# Mutating a nanobody against an HMA domain-containing protein

The target is an HMA domain-containing protein from Mesangiospermae.

Target sequence: MKQKVVLKVAMNCEKCRSEALQVAAGQAGVDSVALDGKEKEKVVVIGDFDAVKLTNNLRKKVGATEILTLGKHN

Starting nanobody, numbered sequentially rather than by an antibody scheme: EVQLVESGGGLVQPGGSLRLSCAASGFSFEEYDYIGWVRRAPGKGEELVARILPPLGDTSYADSVKGRFTISADISKNTAYLQMNSLRVEDTAVYYCAKEPLPTDDEEEPETYWGQGTLVTVSS

The two are predicted to dock like this:
């Protein structure tokens, strides 16, 4: 079942944003990853993945992370 | 049918403690719902006291209760708790358990569910 999750991630540098994309893209079941938001503070993830595991991985490797929206992806 | 059943209210002296429980049915705490406690005191509006997102364990608290109250959840029991310590007279209120889903990207308004409330009275 595919889902779209938007996460706010504390990313205050370009290296941090690149790491966030790499962490999300490496998560099993992820189909696509993109940055979003005026200051590129959001990570948009689409796929059939474990949202809790992804959030915890981002918290461990990148910075403070909060799920903003979560829903089915058509 | 979503149901939230509060328990644990009562009369307690200032400085005392109470533990409120919110037993949920009709949905699972494994779902991405905020579970929170809202209180309503006579002559005052509603105040969100605390909330938790059980799958992640994220919590937040009103400034008026930080350091005194602790929200927790037991996913296996589908139950949330509010541990209230160092109670004050101004904590006297009806405490409601509330459920609010995370919003979706398609801007659908989430539906909030409330319990019937449990009365906490802090008095000498």
């Amino acid at each position: 079942m595919k889902q779209k999750v938007v996460l706010k991630v504390a990313m205050n540098c370009e290296k941090c944003r690149s790491e966030a994309l790499q962490v999300a893209a490496g998560q099993a079941g992820v189909d696509s990853v993109a940055l979003d938001g005026k200051e590129k503070e959001k990570v948009v993830v689409i796929g059939d993945f474990d949202a809790v595991k992804l959030t915890n991985n981002l918290r461990k490797k990148v910075g403070a992370t909060e799920i903003l929206t979560l829903g089915k992806h058509n | 049918e979503v149901q939230l059943v509060e328990s644990g209210g009562g009369l307690v002296q200032p400085g005392g403690s109470l533990r409120l429980s919110c037993a949920a049915s009709g949905f699972s705490f494994e779902e991405y719902d905020y579970i929170g406690w809202v209180r309503r005191a006579p002559g005052k509006g509603e105040e969100l006291v605390a909330r938790i997102l059980p799958p992640l364990g994220d919590t937040s608290y009103a400034d008026s209760v930080k350091g005194r109250f602790t929200i927790s959840a037991d996913i296996s029991k589908n139950t949330a708790y509010l541990q209230m310590n160092s109670l004050r007279v101004e904590d006297t209120a009806v405490y409601y358990c509330a459920k609010e889903p995370l919003p979706t990207d398609d801007e659908e308004e989430p539906e909030t569910y409330w319990g019937q409330g449990t009365l906490v009275t802090v008095s000498s």

All structures and binding outcomes here are computed, not measured.

## Round 1: D105E

With D105E, the binder's predicted hold on the target is essentially unchanged. Asp105, in the binder's CDR3 loop, forms a salt bridge with target Lys4. The longer glutamate keeps it and also reaches target Val6, while binder Tyr32 picks up target Ala51. These additions bring no clear benefit, so the starting design remains the incumbent, the best so far and the base for further mutations.

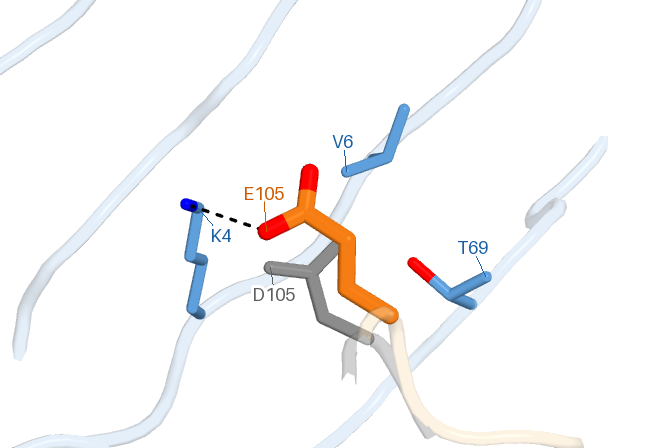
D105E beside target Lys4, Val6 and Thr69, with the old side chain gray, the new one orange and target residues blue. These views use one predicted model apiece and draw its polar contacts as dashes; the text counts only contacts that most of the models share.

## Round 2: P54I+T104D+D105E

The binder receives P54I+T104D+D105E, and the computed outcome is a steep decline in binding. In the incumbent, Pro54 of CDR2 has no steady target contact, and Thr104 grazes target Thr69, Leu70 and Gly71. The variant cannot be placed reliably on the target. Since D105E alone is tolerated, suspicion falls on the other mutations or the combination.

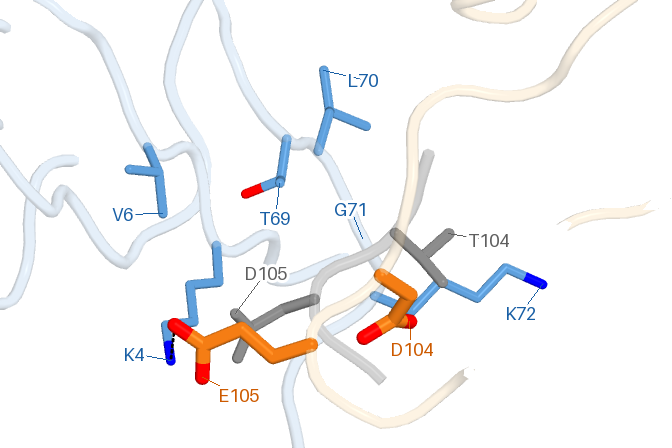
T104D+D105E near target Lys4, Val6 and Thr69 through Lys72.

## Round 3: L56E+P103M+T104H

For the L56E+P103M+T104H variant, predicted binding deteriorates sharply. Binder Leu56, in CDR2, rests against target Val52, Thr55 and Ile67, while binder Pro103 shares a backbone hydrogen bond with target Leu70. A charge probably suits Leu56's largely nonpolar site poorly, but no dependable complex emerges, and the three effects cannot be separated.

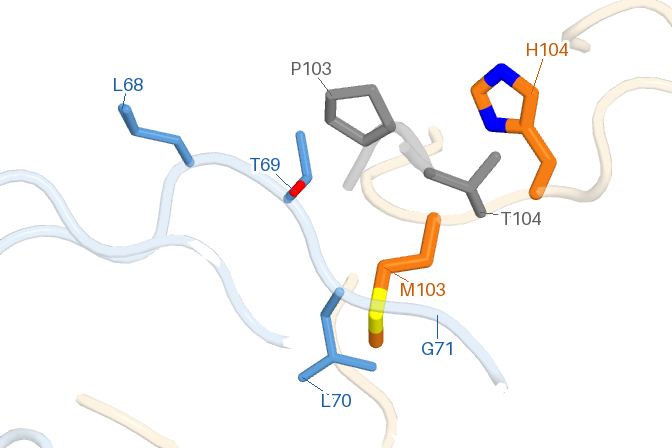
P103M+T104H overlaid on the incumbent's pose, near target Leu68 through Gly71.

## Round 4: P103L+T104S+D105Y

Under P103L+T104S+D105Y, modelled affinity moves far downward. Tyrosine cannot reproduce the salt bridge to target Lys4, and losing proline may loosen CDR3 where it bonds to target Leu70. Either could contribute, though the new contacts are uncertain.

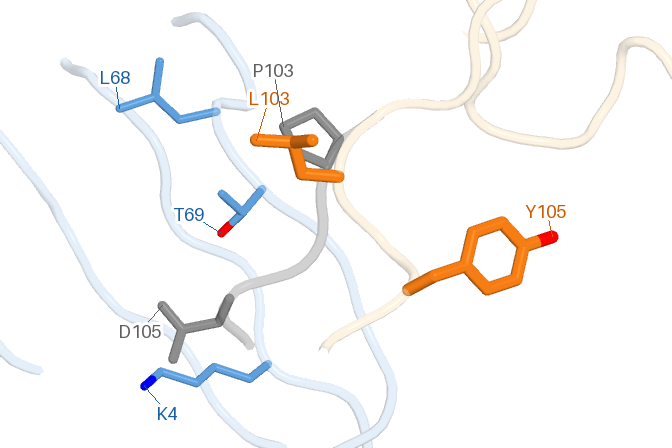
P103L+D105Y overlaid on the incumbent's pose, near target Lys4, Leu68 and Thr69.

## Round 5: D58E

The expected effect of D58E is much weaker binding. Asp58, in the binder's CDR2, forms a salt bridge with target Arg59. Glutamate keeps the charge and adds one methylene group, yet the variant finds no convincing position. The extra length may put the charge somewhere less favorable, perhaps nearer target Glu66.

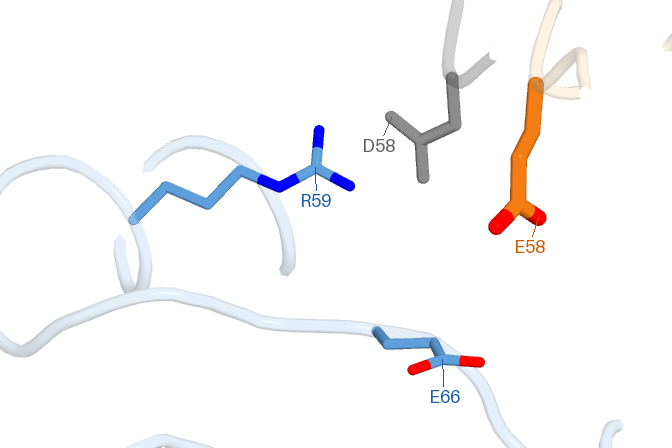
D58E with target Arg59 and Glu66.

## Round 6: Y34F+D58S+P103L

With Y34F+D58S+P103L, the binder's modelled hold loosens greatly. Tyr34, in its CDR1, has no stable target contact. Serine gives up the charge pairing with target Arg59, and leucine removes the proline ring from CDR3. The resulting arrangement is uncertain, and no single mutation can be blamed.

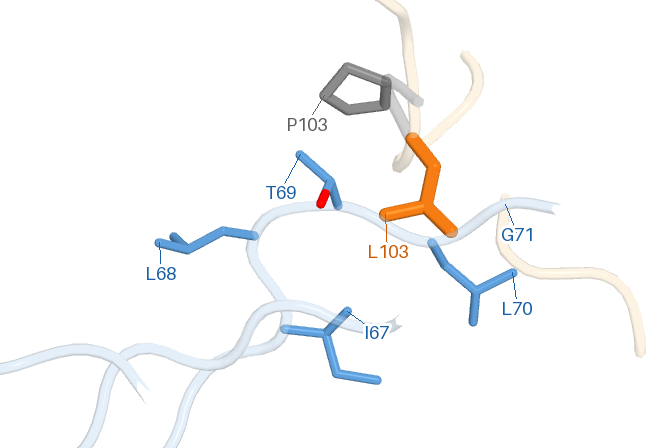
P103L superimposed on the incumbent's pose, beside target Ile67 through Gly71.

## Round 7: L56Q+T104N

The mutations L56Q+T104N bring a large predicted decline in binding. Glutamine puts a polar amide where leucine meets target Val52, Thr55 and Ile67, plausibly sacrificing hydrophobic packing. No trustworthy structure supports this, however, and binder Asn104 may also contribute.

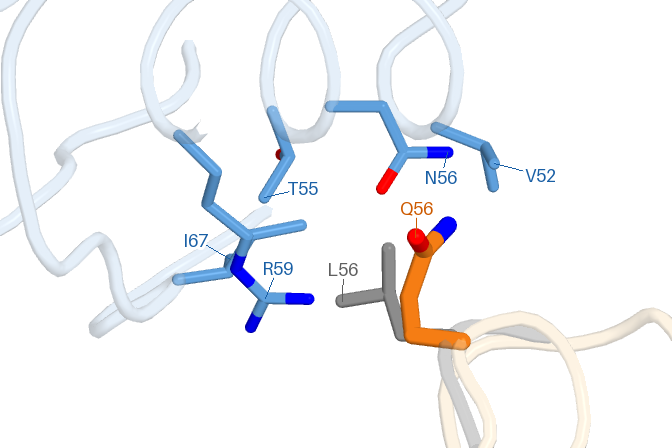
L56Q superimposed on the incumbent's pose, among target Val52, Thr55, Asn56, Arg59 and Ile67.

## Round 8: P55V+L56V

For the P55V+L56V variant, binding is expected to deteriorate severely. Binder Pro55 only brushes target Val52, but its ring constrains CDR2. Replacing it while shortening its neighbor might disturb the loop's fit, even though both new residues are hydrophobic. The variant's placement is too doubtful to tell.

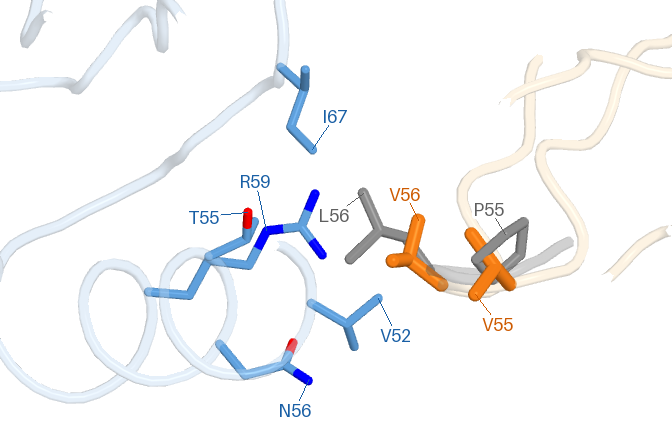
P55V+L56V overlaid on the incumbent's pose, near target Val52, Thr55 and Ile67.

## Round 9: P103Y

Under P103Y, computed affinity drops steeply. The hydrogen bond to target Leu70 uses the binder's backbone, so tyrosine could in principle keep it, yet no well-defined complex results. This isolated mutation suggests that proline shapes the loop for that bond, or that an aromatic ring does not fit.

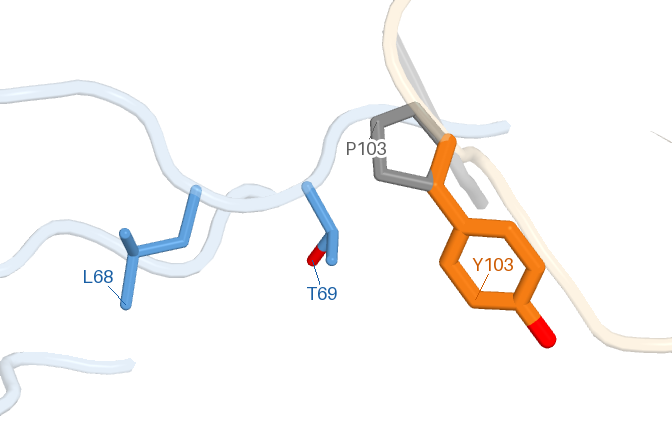
P103Y overlaid on the incumbent's pose, beside target Leu68 and Thr69.

## Round 10: D58Y

The predicted effect of D58Y is that binding gets far weaker. A bulky, neutral ring replaces the carboxylate paired with target Arg59, and the binder's position becomes uncertain. Poor accommodation of the ring, with nothing to offset the lost salt bridge, is a possible cause.

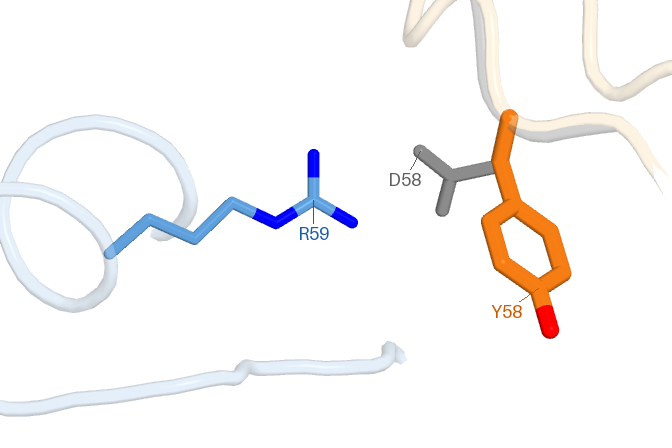
D58Y superimposed on the incumbent's pose, beside target Arg59.

## Round 11: P55I

With P55I, the binder's predicted hold tightens. Where proline only skims target Val52, isoleucine packs against it, and binder Tyr32 gains contact with target Ala51. Better hydrophobic contact with this target helix probably explains the gain, and proline is evidently dispensable here. This variant becomes the incumbent.

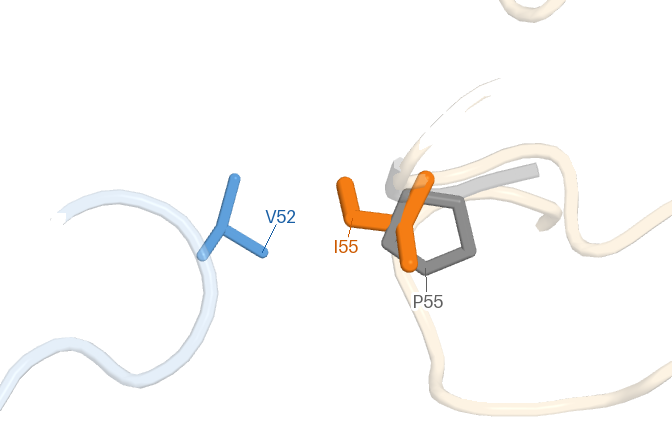
P55I beside target Val52.

## Round 12: L56E+P103L

The incumbent receives L56E+P103L, and the modelled outcome is a major loss of binding. As in round 3, a charge replaces the leucine lying against target Val52 and Ile67, while CDR3 loses the proline bonded to target Leu70. Either could explain why no credible complex appears.

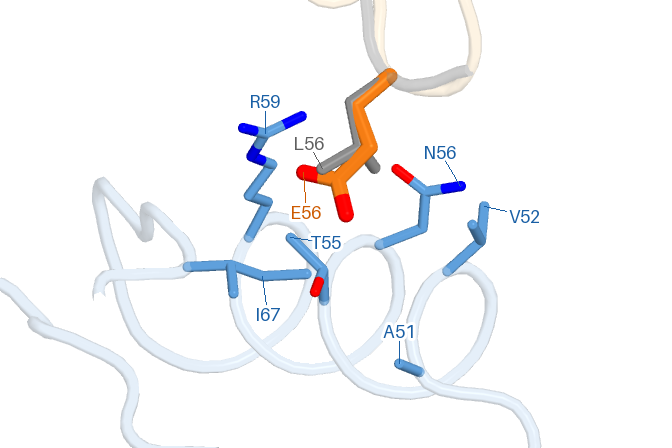
L56E overlaid on the incumbent's pose, near target Val52, Thr55, Arg59 and Ile67.

## Round 13: Y32V+P103S+D105I

For the Y32V+P103S+D105I variant, computed binding deteriorates greatly. Tyr32, in the binder's CDR1, spans target Ala51, Val52, Ile67 and Leu70, a surface that valine is probably too small to cover. Binder Pro103 and the charge facing target Lys4 also disappear. With the new geometry unresolved, the causes remain entangled.

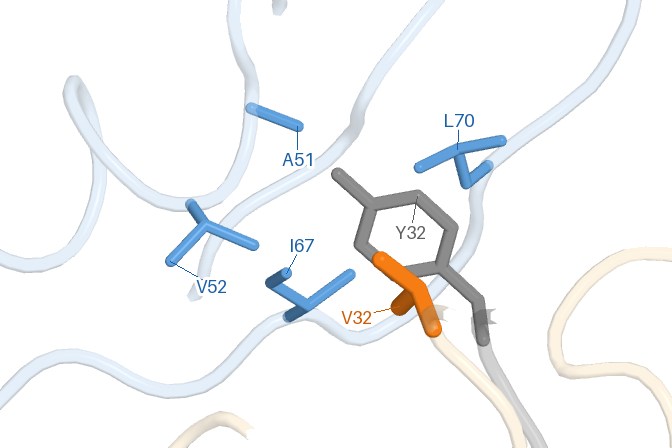
Y32V with target Ala51, Val52, Ile67 and Leu70.

## Round 14: D58Q

Under D58Q, predicted affinity moves upward. The salt bridge to target Arg59 is lost, but glutamine lies against target Glu66 and hydrogen-bonds to the backbone of target Ile67. Arg59 now bonds to the backbone of binder Leu56, while binder Tyr32 loses target Ala51.

Compare round 5: glutamate has similar reach, but glutamine's neutral amide can donate a hydrogen bond and avoids repulsion from Glu66. That difference may explain their opposite outcomes. D58Q joins P55I in the incumbent.

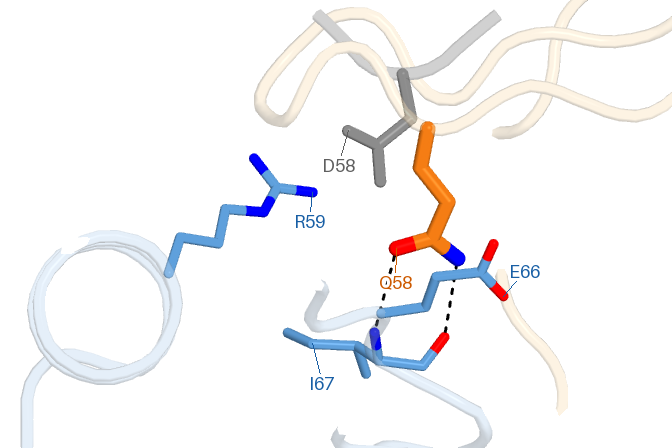
D58Q with target Arg59, Glu66 and Ile67.

## Round 15: Y34R+I55R

The expected effect of Y34R+I55R is much weaker binding. In the incumbent, Tyr34 lightly touches target Ile67, and Ile55 sits against target Val52. Long, charged arginines probably match these nonpolar partners poorly, although the variant yields no reliable contacts and neither mutation is tested alone.

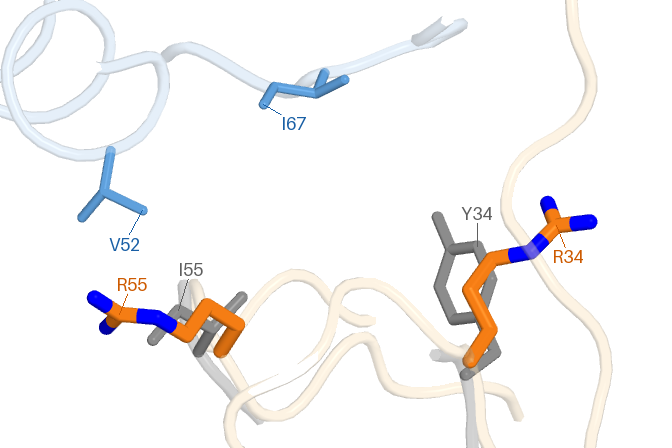
Y34R+I55R near target Val52 and Ile67.

## Round 16: L56V+G57A

With L56V+G57A, the binder's computed hold tightens. Valine preserves leucine's contacts with target Val52, Thr55 and Ile67, and the backbone bond to target Arg59. Binder Ala57, like the glycine before it, has no steady target contact but may stiffen CDR2. Elsewhere, binder Tyr32 and Leu102 gain packing against target Ile67 and Thr69, respectively.

Neither mutation earns separate credit, and both enter the incumbent. L56V also appears in round 8, so its neighbors seem to matter.

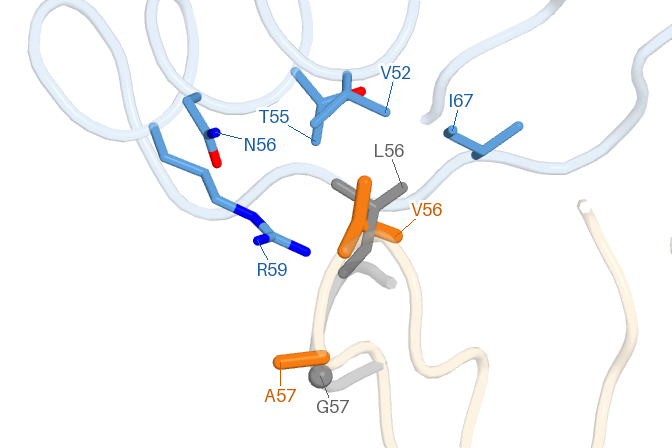
L56V+G57A near target Val52, Thr55, Asn56, Arg59 and Ile67.

## Round 17: Y32F+V56L+D105E

The binder receives Y32F+V56L+D105E, and the predicted outcome is improved binding. Phenylalanine covers target Val52, Ile67 and Leu70 as tyrosine does, suggesting that the hydroxyl is unnecessary. The restored Leu56 keeps valine's contacts. Binder Glu105 retains the salt bridge and adds packing against target Lys4, Val6 and Thr69. Meanwhile, binder Ile55 and Gln58 lose their packing against target Val52 and Ile67, respectively.

D105E alone makes little difference in round 1, and this gain cannot be assigned to any one mutation. All three are kept.

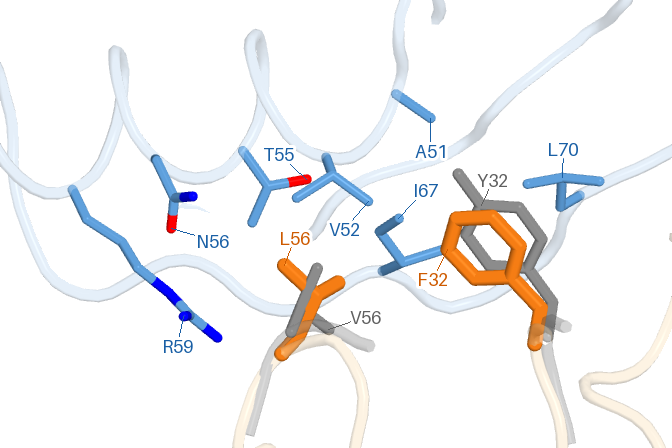
Y32F+V56L near target Val52, Thr55, Arg59, Ile67 and Leu70.

## The final design

The round 17 variant is the best overall, carrying Y32F+P55I+G57A+D58Q+D105E relative to the start. Its predicted binding is far better than the starting design's, and its interface is modelled with confidence.

Final sequence: EVQLVESGGGLVQPGGSLRLSCAASGFSFEEFDYIGWVRRAPGKGEELVARILPILAQTSYADSVKGRFTISADISKNTAYLQMNSLRVEDTAVYYCAKEPLPTEDEEEPETYWGQGTLVTVSS

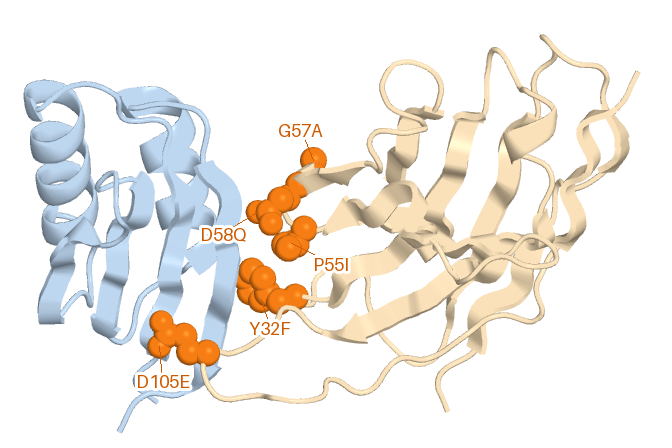
The final complex, with the target pale blue, the binder pale orange and side chains that differ from the start as orange spheres.

## What this target wants from a binder

The predictions favor hydrophobic cover over target Val52, Ile67 and Leu70. The binder supplies it through an aromatic ring at position 32, leucine or, with suitable neighbors, valine at 56, and leucine at 102. Isoleucine is favored over proline at 55, although its packing does not persist in the final design, and alanine is accommodated at 57.

Around this patch, the predictions favor binder Gln58 for its hydrogen bond to the backbone of target Ile67, Pro103 for its backbone bond to target Leu70, and an acidic residue at 105 to pair with target Lys4.

The clearest things to avoid in the binder are glutamate or tyrosine at 58 and tyrosine at 103, each tested alone. Other replacements of Pro103, mutations of Thr104, polar residues at 56, valine at 32, arginines at 34 and 55, and loss of the charge at 105 also accompany large predicted losses, but only in combinations, so their individual costs remain uncertain.